Interviewer: The target is a helix-turn-helix transcriptional regulator from Actinomycetes, with this sequence: MVIFRRLLGEVLRAQRIRQGRTLRQVSADARVSLGYISEIERGQKEASSELLAALCAALDVPLSEILSEVSDAVALEEAALAMQLEDVTLDTTAMEQPLPDAGPRSGDVVASAA

The starting antibody Fv, numbered sequentially along each chain, is: VH: EVQLQESGAELVRPGTSVKMSCKAAGYTFTSSEIGWVKQRPGHGLEWIGDIYPRNGKTNYNEKFKGKATLTADTSSSTAYMQLSSLTSEDSALYYCARLTDDLLGSMDYWGQGTLVTVSA VL: DIVMTQSPASLSASVGETVTITCRASENIDTELTWYQQKQGKSPQLLVYNADNLAEGVPSRFSGSGSGTQFSLKINSLQPEDFGSYYCQHNHGASITFGTGTKLEIK

Modelled complex:
Amino acid sequence: MVIFRRLLGEVLRAQRIRQGRTLRQVSADARVSLGYISEIERGQKEASSELLAALCAALDVPLSEILSEVSDAVALEEAALAMQLEDVTLDTTAMEQPLPDAGPRSGDVVASAA
Amino acid sequence: EVQLQESGAELVRPGTSVKMSCKAAGYTFTSSEIGWVKQRPGHGLEWIGDIYPRNGKTNYNEKFKGKATLTADTSSSTAYMQLSSLTSEDSALYYCARLTDDLLGSMDYWGQGTLVTVSA
Amino acid sequence: DIVMTQSPASLSASVGETVTITCRASENIDTELTWYQQKQGKSPQLLVYNADNLAEGVPSRFSGSGSGTQFSLKINSLQPEDFGSYYCQHNHGASITFGTGTKLEIK
């Protein structure tokens, strides 16, 4: 299961670390407690809209860029889960070479305009 | 093993300056802030300020602005504190301590203290 | 400035007793409260961080609690090595203030 608050926390932590900043420095700028930022970064608490805005402002990064990075992280995890299920399927079908059903062309772009 | 080794005791005259050191070992010096704490009998513990060696950023207690200057030398893994315009009120034991994000900015390792005695 | 007030200022207790030391902040500091022990002639040592998290190697007879403006350090079954001074500290924002201190004397 992909969990949004975990991935949001990871993205925020990575952004802080990339900037070479400590929790104390971000806490002071955002006026958000150290413990709360740590819990958000570890995916243990949901950030309110106001607190997320304060964190983004303190990091000098638009919320839209943070959300874009989270979207990319979600997409990577969704793809990884899909491959994990595909690997299990290949193991159970033995040495058969199924038609490339995993080929996304089953959902063909030429799908009907209905 | 994390260790903070402070410089030796100082006997100094009023109106002069003193610079003490805090040499770090057993961890990556640039990964954590170094704080400085004053202790006098009857005054408990007073935070002076801290420095983040990675970028040199400092925070100072307002009471010590103009009194204390914090620096760090990443090549020697050493933090420094200079006290200026010394008076008898500056006679104290001065600790350095490591602050870490993992413990939410708590001071987990302390030096042994540098005793400064300001004598007329 | 956030003022940190400890009580009692001094305390005498016997080995085996349970004691509680309190710390009050003049403003809400959430859980940004740390406890230190300082034995006579030694550097302070971290006991509890973030109000209730025991630091590595600290005996389980120590515990912290509280949030907002009122915090406690409890020591169950006092041992002879527990005498000394205890300090609370906030680190709210970029500022740090220590409490006024509590001296614990073992009878």

Designer: All structures and binding outcomes here come from computation, not measurement.

Interviewer: What happens with H:E33->K, in CDR-H1?

Designer: H:E33 rests against target T22 and R24 and forms a salt bridge with that arginine. The replacement is predicted to destabilize the complex severely. No reliable pose emerges, probably because lysine puts a positive charge where R24 had a negative partner.

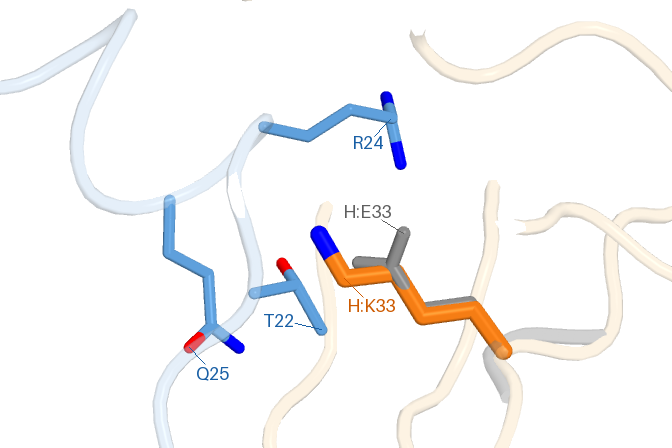
H:E33->K overlaid on the earlier pose near target T22, R24 and Q25, with the old side chain gray, the new one orange and the target blue. These views use one predicted model apiece and draw its polar contacts as dashes; the text follows the consensus of the predictions, so the two can differ.

Interviewer: And H:L104->I, in CDR-H3?

Designer: The leucine lies against target L34. Predicted affinity falls. Isoleucine reaches both L34 and G35, but H:L99 loses contact with target R24. Branching closer to the backbone may shift the loop.

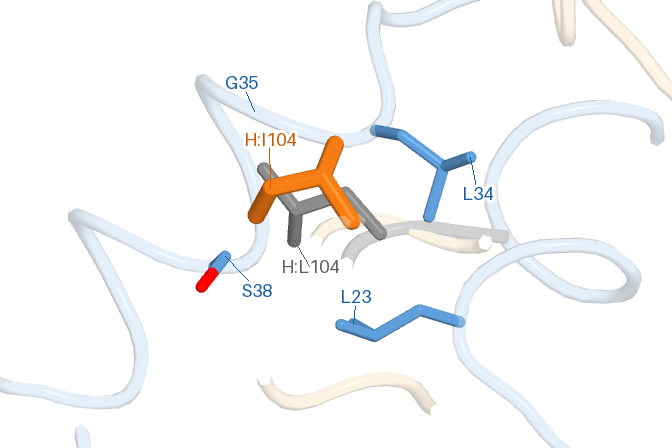
H:L104->I beside target L23, L34, G35 and S38.

Interviewer: What if H:L104->I is combined with H:Y52->Q?

Designer: H:Y52, in CDR-H2, covers target G20 and T22, while H:L104 meets L34. The modelled interaction gets much weaker, and the binding mode is uncertain. Since isoleucine alone costs less, losing the tyrosine probably adds to the damage: its flat ring may suit the exposed backbone around a glycine.

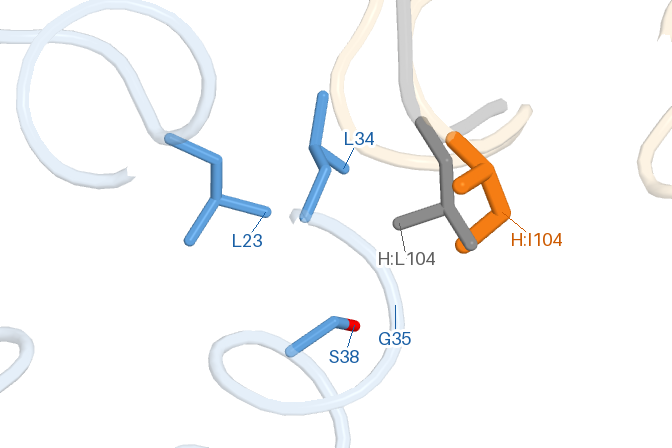
H:L104->I in the double mutant, with target L23, L34, G35 and S38.

Interviewer: How does H:K57->G fare?

Designer: This CDR-H2 lysine leans on target Q25. Removing it is predicted to be harmful. Glycine hardly reaches Q25, so the lost side-chain contact is a plausible cause, as is a more flexible backbone.

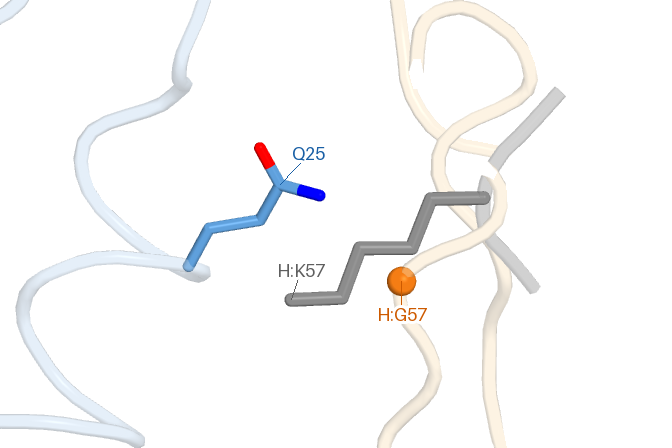
H:K57->G next to target Q25.

Interviewer: What about H:L104->F?

Designer: Here the leucine touching target L34 gives way to an aromatic ring. The modelled interaction gets weaker, with no dependable pose to inspect. Along with the isoleucine result, this suggests that shape matters here and hydrophobicity is not enough.

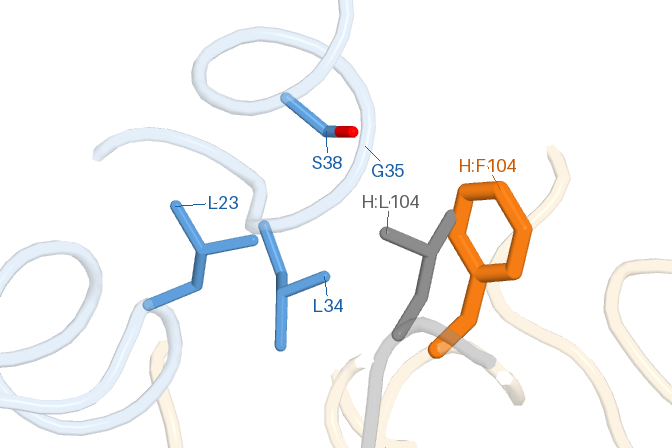
H:L104->F near target L23, L34, G35 and S38.

Interviewer: And the same side chain in CDR-H1, H:E33->F?

Designer: That replaces the glutamate that contacts target T22 and pairs with R24. Predicted affinity falls sharply, and the antibody cannot be placed with confidence. Neither phenylalanine nor lysine can form that salt bridge, so the missing acid is the likely common cause.

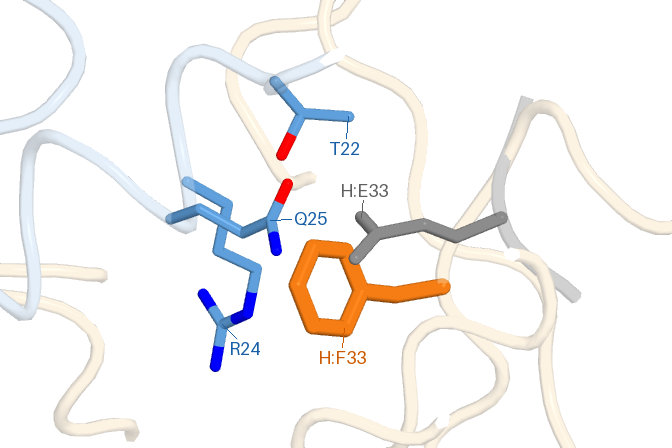
H:E33->F with target T22, R24 and Q25.

Interviewer: What comes of H:Y52->T together with H:L104->V?

Designer: The tyrosine sits over target G20 and T22, and the leucine against L34. This mutant is predicted to be very harmful and has no trustworthy pose. Both new side chains are smaller and may leave gaps, though their effects cannot be separated.

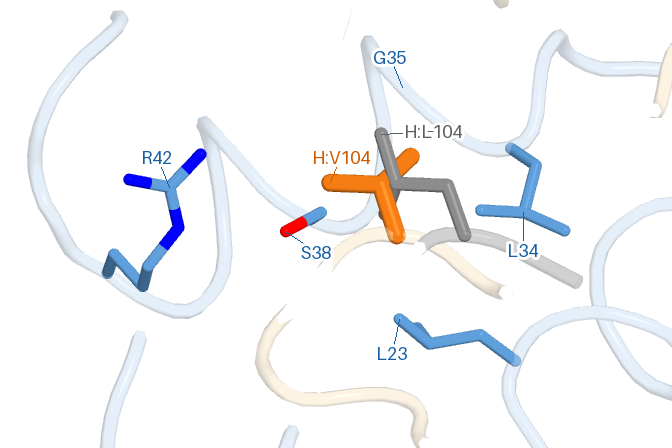
H:L104->V in the double mutant, with target L23, L34, G35, S38 and R42.

Interviewer: Suppose H:K57->G is paired with L:D30->Y.

Designer: H:K57 contacts target Q25, and L:D30, in CDR-L1, contacts S33. The pair is predicted to destabilize the complex. Tyrosine still meets S33, while glycine only grazes Q25. The glycine is unfavorable on its own, so all we learn is that tyrosine does not make up for it.

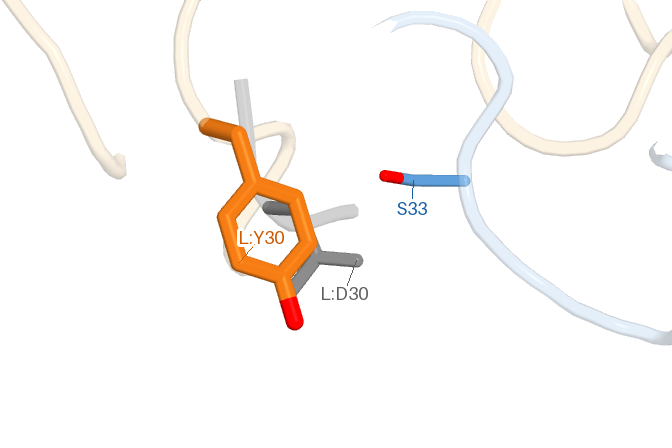
L:D30->Y in the double mutant, beside target S33.

Interviewer: What does H:D50->Q do?

Designer: H:D50, in CDR-H2, joins H:E33 in pairing with the charge on target R24. The modelled interaction becomes far weaker, leaving no credible pose. Glutamine is longer and neutral, and the arginine apparently needs an acid here even with H:E33 present.

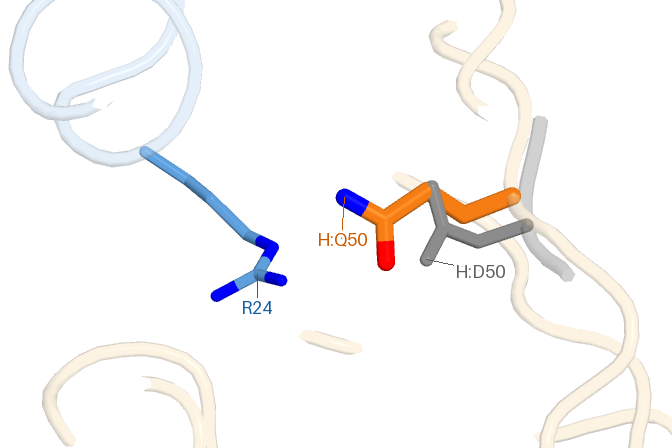
H:D50->Q facing target R24.

Interviewer: And L:E32->D, in CDR-L1?

Designer: The glutamate touches target S33 and hydrogen-bonds to the backbone of L34. Predicted affinity rises, making this mutant the best design so far. Aspartate keeps those contacts and also nestles against L34. L:D30 gains a hydrogen bond to S33, L:H92 meets that serine, and H:L104 reaches target S38. L34 begins a helix, where free backbone NH groups suit a carboxylate, and the shorter acid probably lets the surfaces close up.

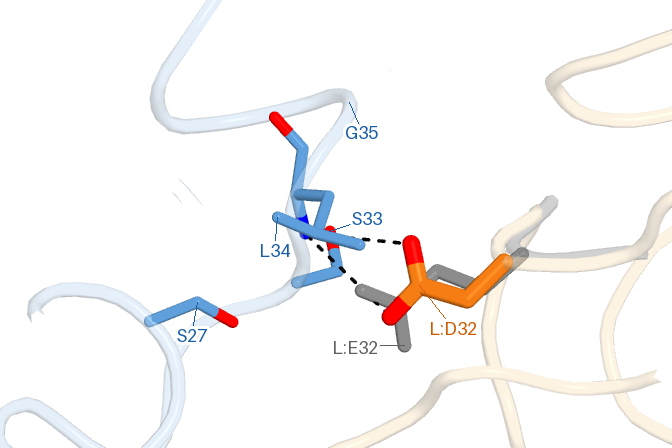
L:E32->D with target S27, S33, L34 and G35.

Interviewer: With that aspartate carried forward, what about H:R54->L plus L:D32->N?

Designer: H:R54, in CDR-H2, lies against target G20, and L:D32 contacts S33 and L34, bonding to the latter's backbone. Together the replacements are predicted to destabilize the complex greatly. Leucine still covers G20, but asparagine only brushes S33, L34 and G35, without the backbone bond. The L:D30 bond to S33 and the H:L104 contact with S38 also go, although H:L104 meets L34 and L:I96 meets R24. Losing the charge at the helix tip is a plausible cause, but neither replacement appears alone.

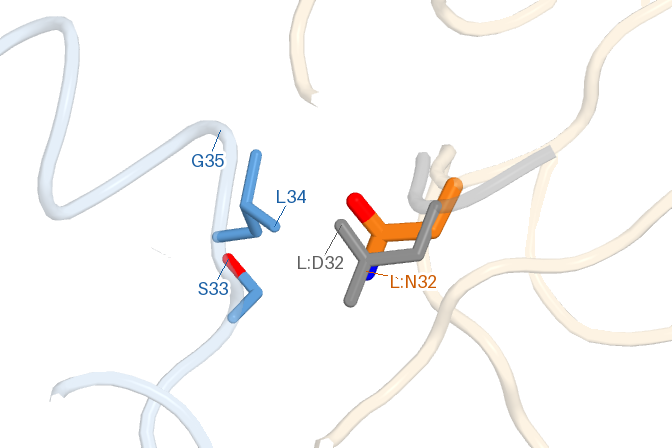
L:D32->N in the double mutant, with target S33, L34 and G35.

Interviewer: How about H:D101->E with L:I96->V?

Designer: H:D101, in CDR-H3, forms a salt bridge with target R16, touches T22 and L23, and hydrogen-bonds to the L23 backbone. L:I96, in CDR-L3, is only just within reach of R24. The combination is predicted to be harmful. Glutamate keeps R16 and L23 and adds a salt bridge to target R13, but lets go of T22, while valine remains marginal. Packing is also lost between H:E33 and R24, H:L104 and S38, and L:N91 and L34. The longer acid may push the surfaces apart, though valine could contribute.

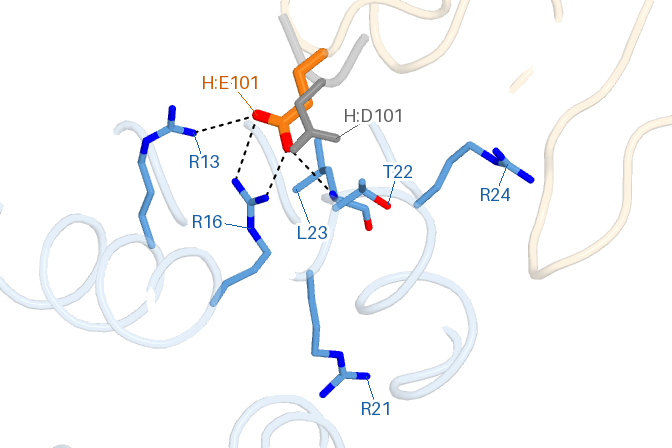
H:D101->E in the double mutant, among target R13, R16, R21, T22, L23 and R24.

Interviewer: What is the effect of L:N50->I?

Designer: This CDR-L2 asparagine scarcely contacts target G35. With isoleucine, predicted affinity falls. The new side chain does settle against G35, and L:I96 meets R24, but H:E33 loses its packing against that arginine. The contacts do not clearly explain the result.

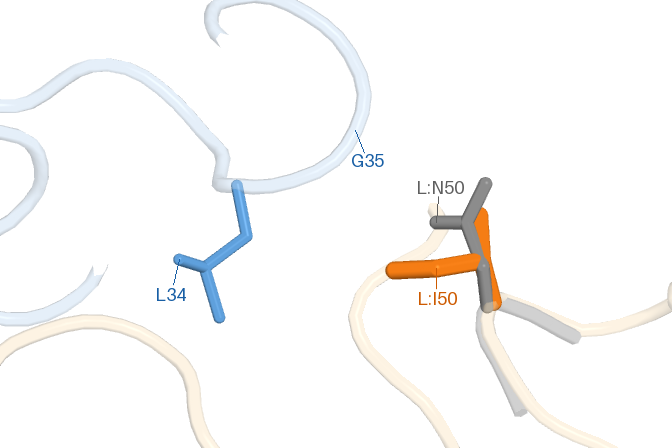
L:N50->I near target L34 and G35.

Interviewer: And H:N55->D, in CDR-H2?

Designer: The asparagine makes only glancing contact with target G20 and Q25. The replacement is predicted to stabilize the complex, and this becomes the best design so far. Aspartate hydrogen-bonds to Q25 and H:Y52 gains a hydrogen bond to the G20 backbone, while H:K57 comes away from Q25. A carboxylate is a strong acceptor for the glutamine amide, and its charge may also suit this arginine-rich surface.

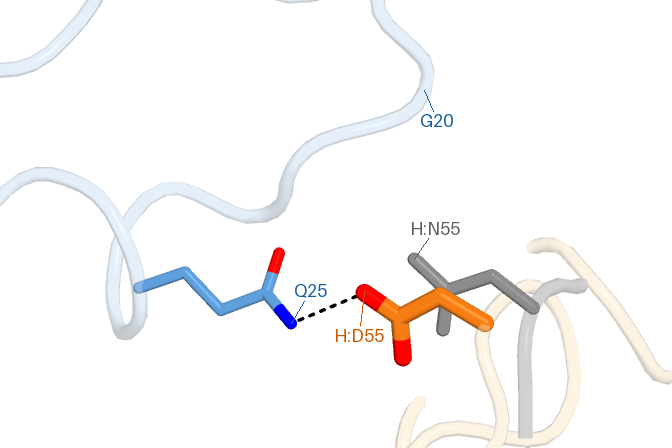
H:N55->D with target G20 and Q25.

Interviewer: Keeping both new aspartates, what about L:H92->Y with L:G93->L?

Designer: In CDR-L3, the histidine rests on target S33, and the glycine has little contact beyond skimming R24 and A28. The modelled interaction gets stronger, so both are kept. Tyrosine stays on S33, leucine reaches target R31 and V32, and L:N91 now touches and hydrogen-bonds to R24. Leucine probably buries nonpolar surface that glycine left open, but the gain can only be assigned to the pair.

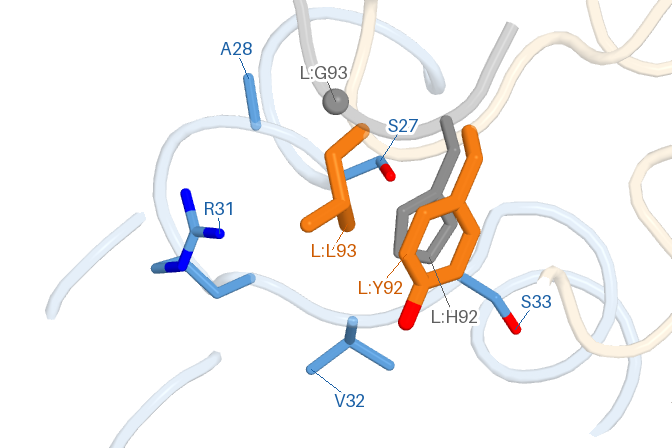
L:H92->Y and L:G93->L with target S27, A28, R31, V32 and S33.

Interviewer: Which design is best overall?

Designer: The one carrying L:E32->D, H:N55->D, L:H92->Y and L:G93->L. Its predicted affinity is far above that of the start, and its interface is modelled with confidence. Its sequence is: VH: EVQLQESGAELVRPGTSVKMSCKAAGYTFTSSEIGWVKQRPGHGLEWIGDIYPRDGKTNYNEKFKGKATLTADTSSSTAYMQLSSLTSEDSALYYCARLTDDLLGSMDYWGQGTLVTVSA VL: DIVMTQSPASLSASVGETVTITCRASENIDTDLTWYQQKQGKSPQLLVYNADNLAEGVPSRFSGSGSGTQFSLKINSLQPEDFGSYYCQHNYLASITFGTGTKLEIK

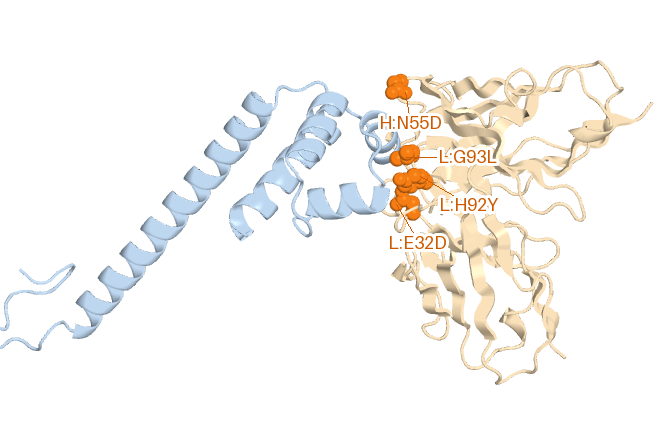
The whole final complex, with the target pale blue, the antibody pale orange and the side chains that differ from the start as orange spheres.

Interviewer: So what does this target want from a binder?

Designer: The predictions favor well-placed acids. Target R24 is central, held by H:E33 and H:D50, with support from H:L99, L:N91 and the backbone of L:A94. They also favor aspartate at H:101 for target R16 and the L23 backbone, at L:32 for the helix tip at L34 and G35, and at H:55 for Q25.

Around these, the favored side chains are tyrosine at H:52 over target G20 and T22, leucine at H:104 by the helix carrying L34 and S38, and the L:Y92 and L:L93 pair along the loop from R31 to S33.

The predictions argue most strongly against removing either acid from R24. They also disfavor isoleucine or phenylalanine at H:104, glycine at H:57 and isoleucine at L:50. Shrinking H:Y52, neutralizing L:D32 and lengthening H:D101 look risky too, though each appears only alongside another replacement.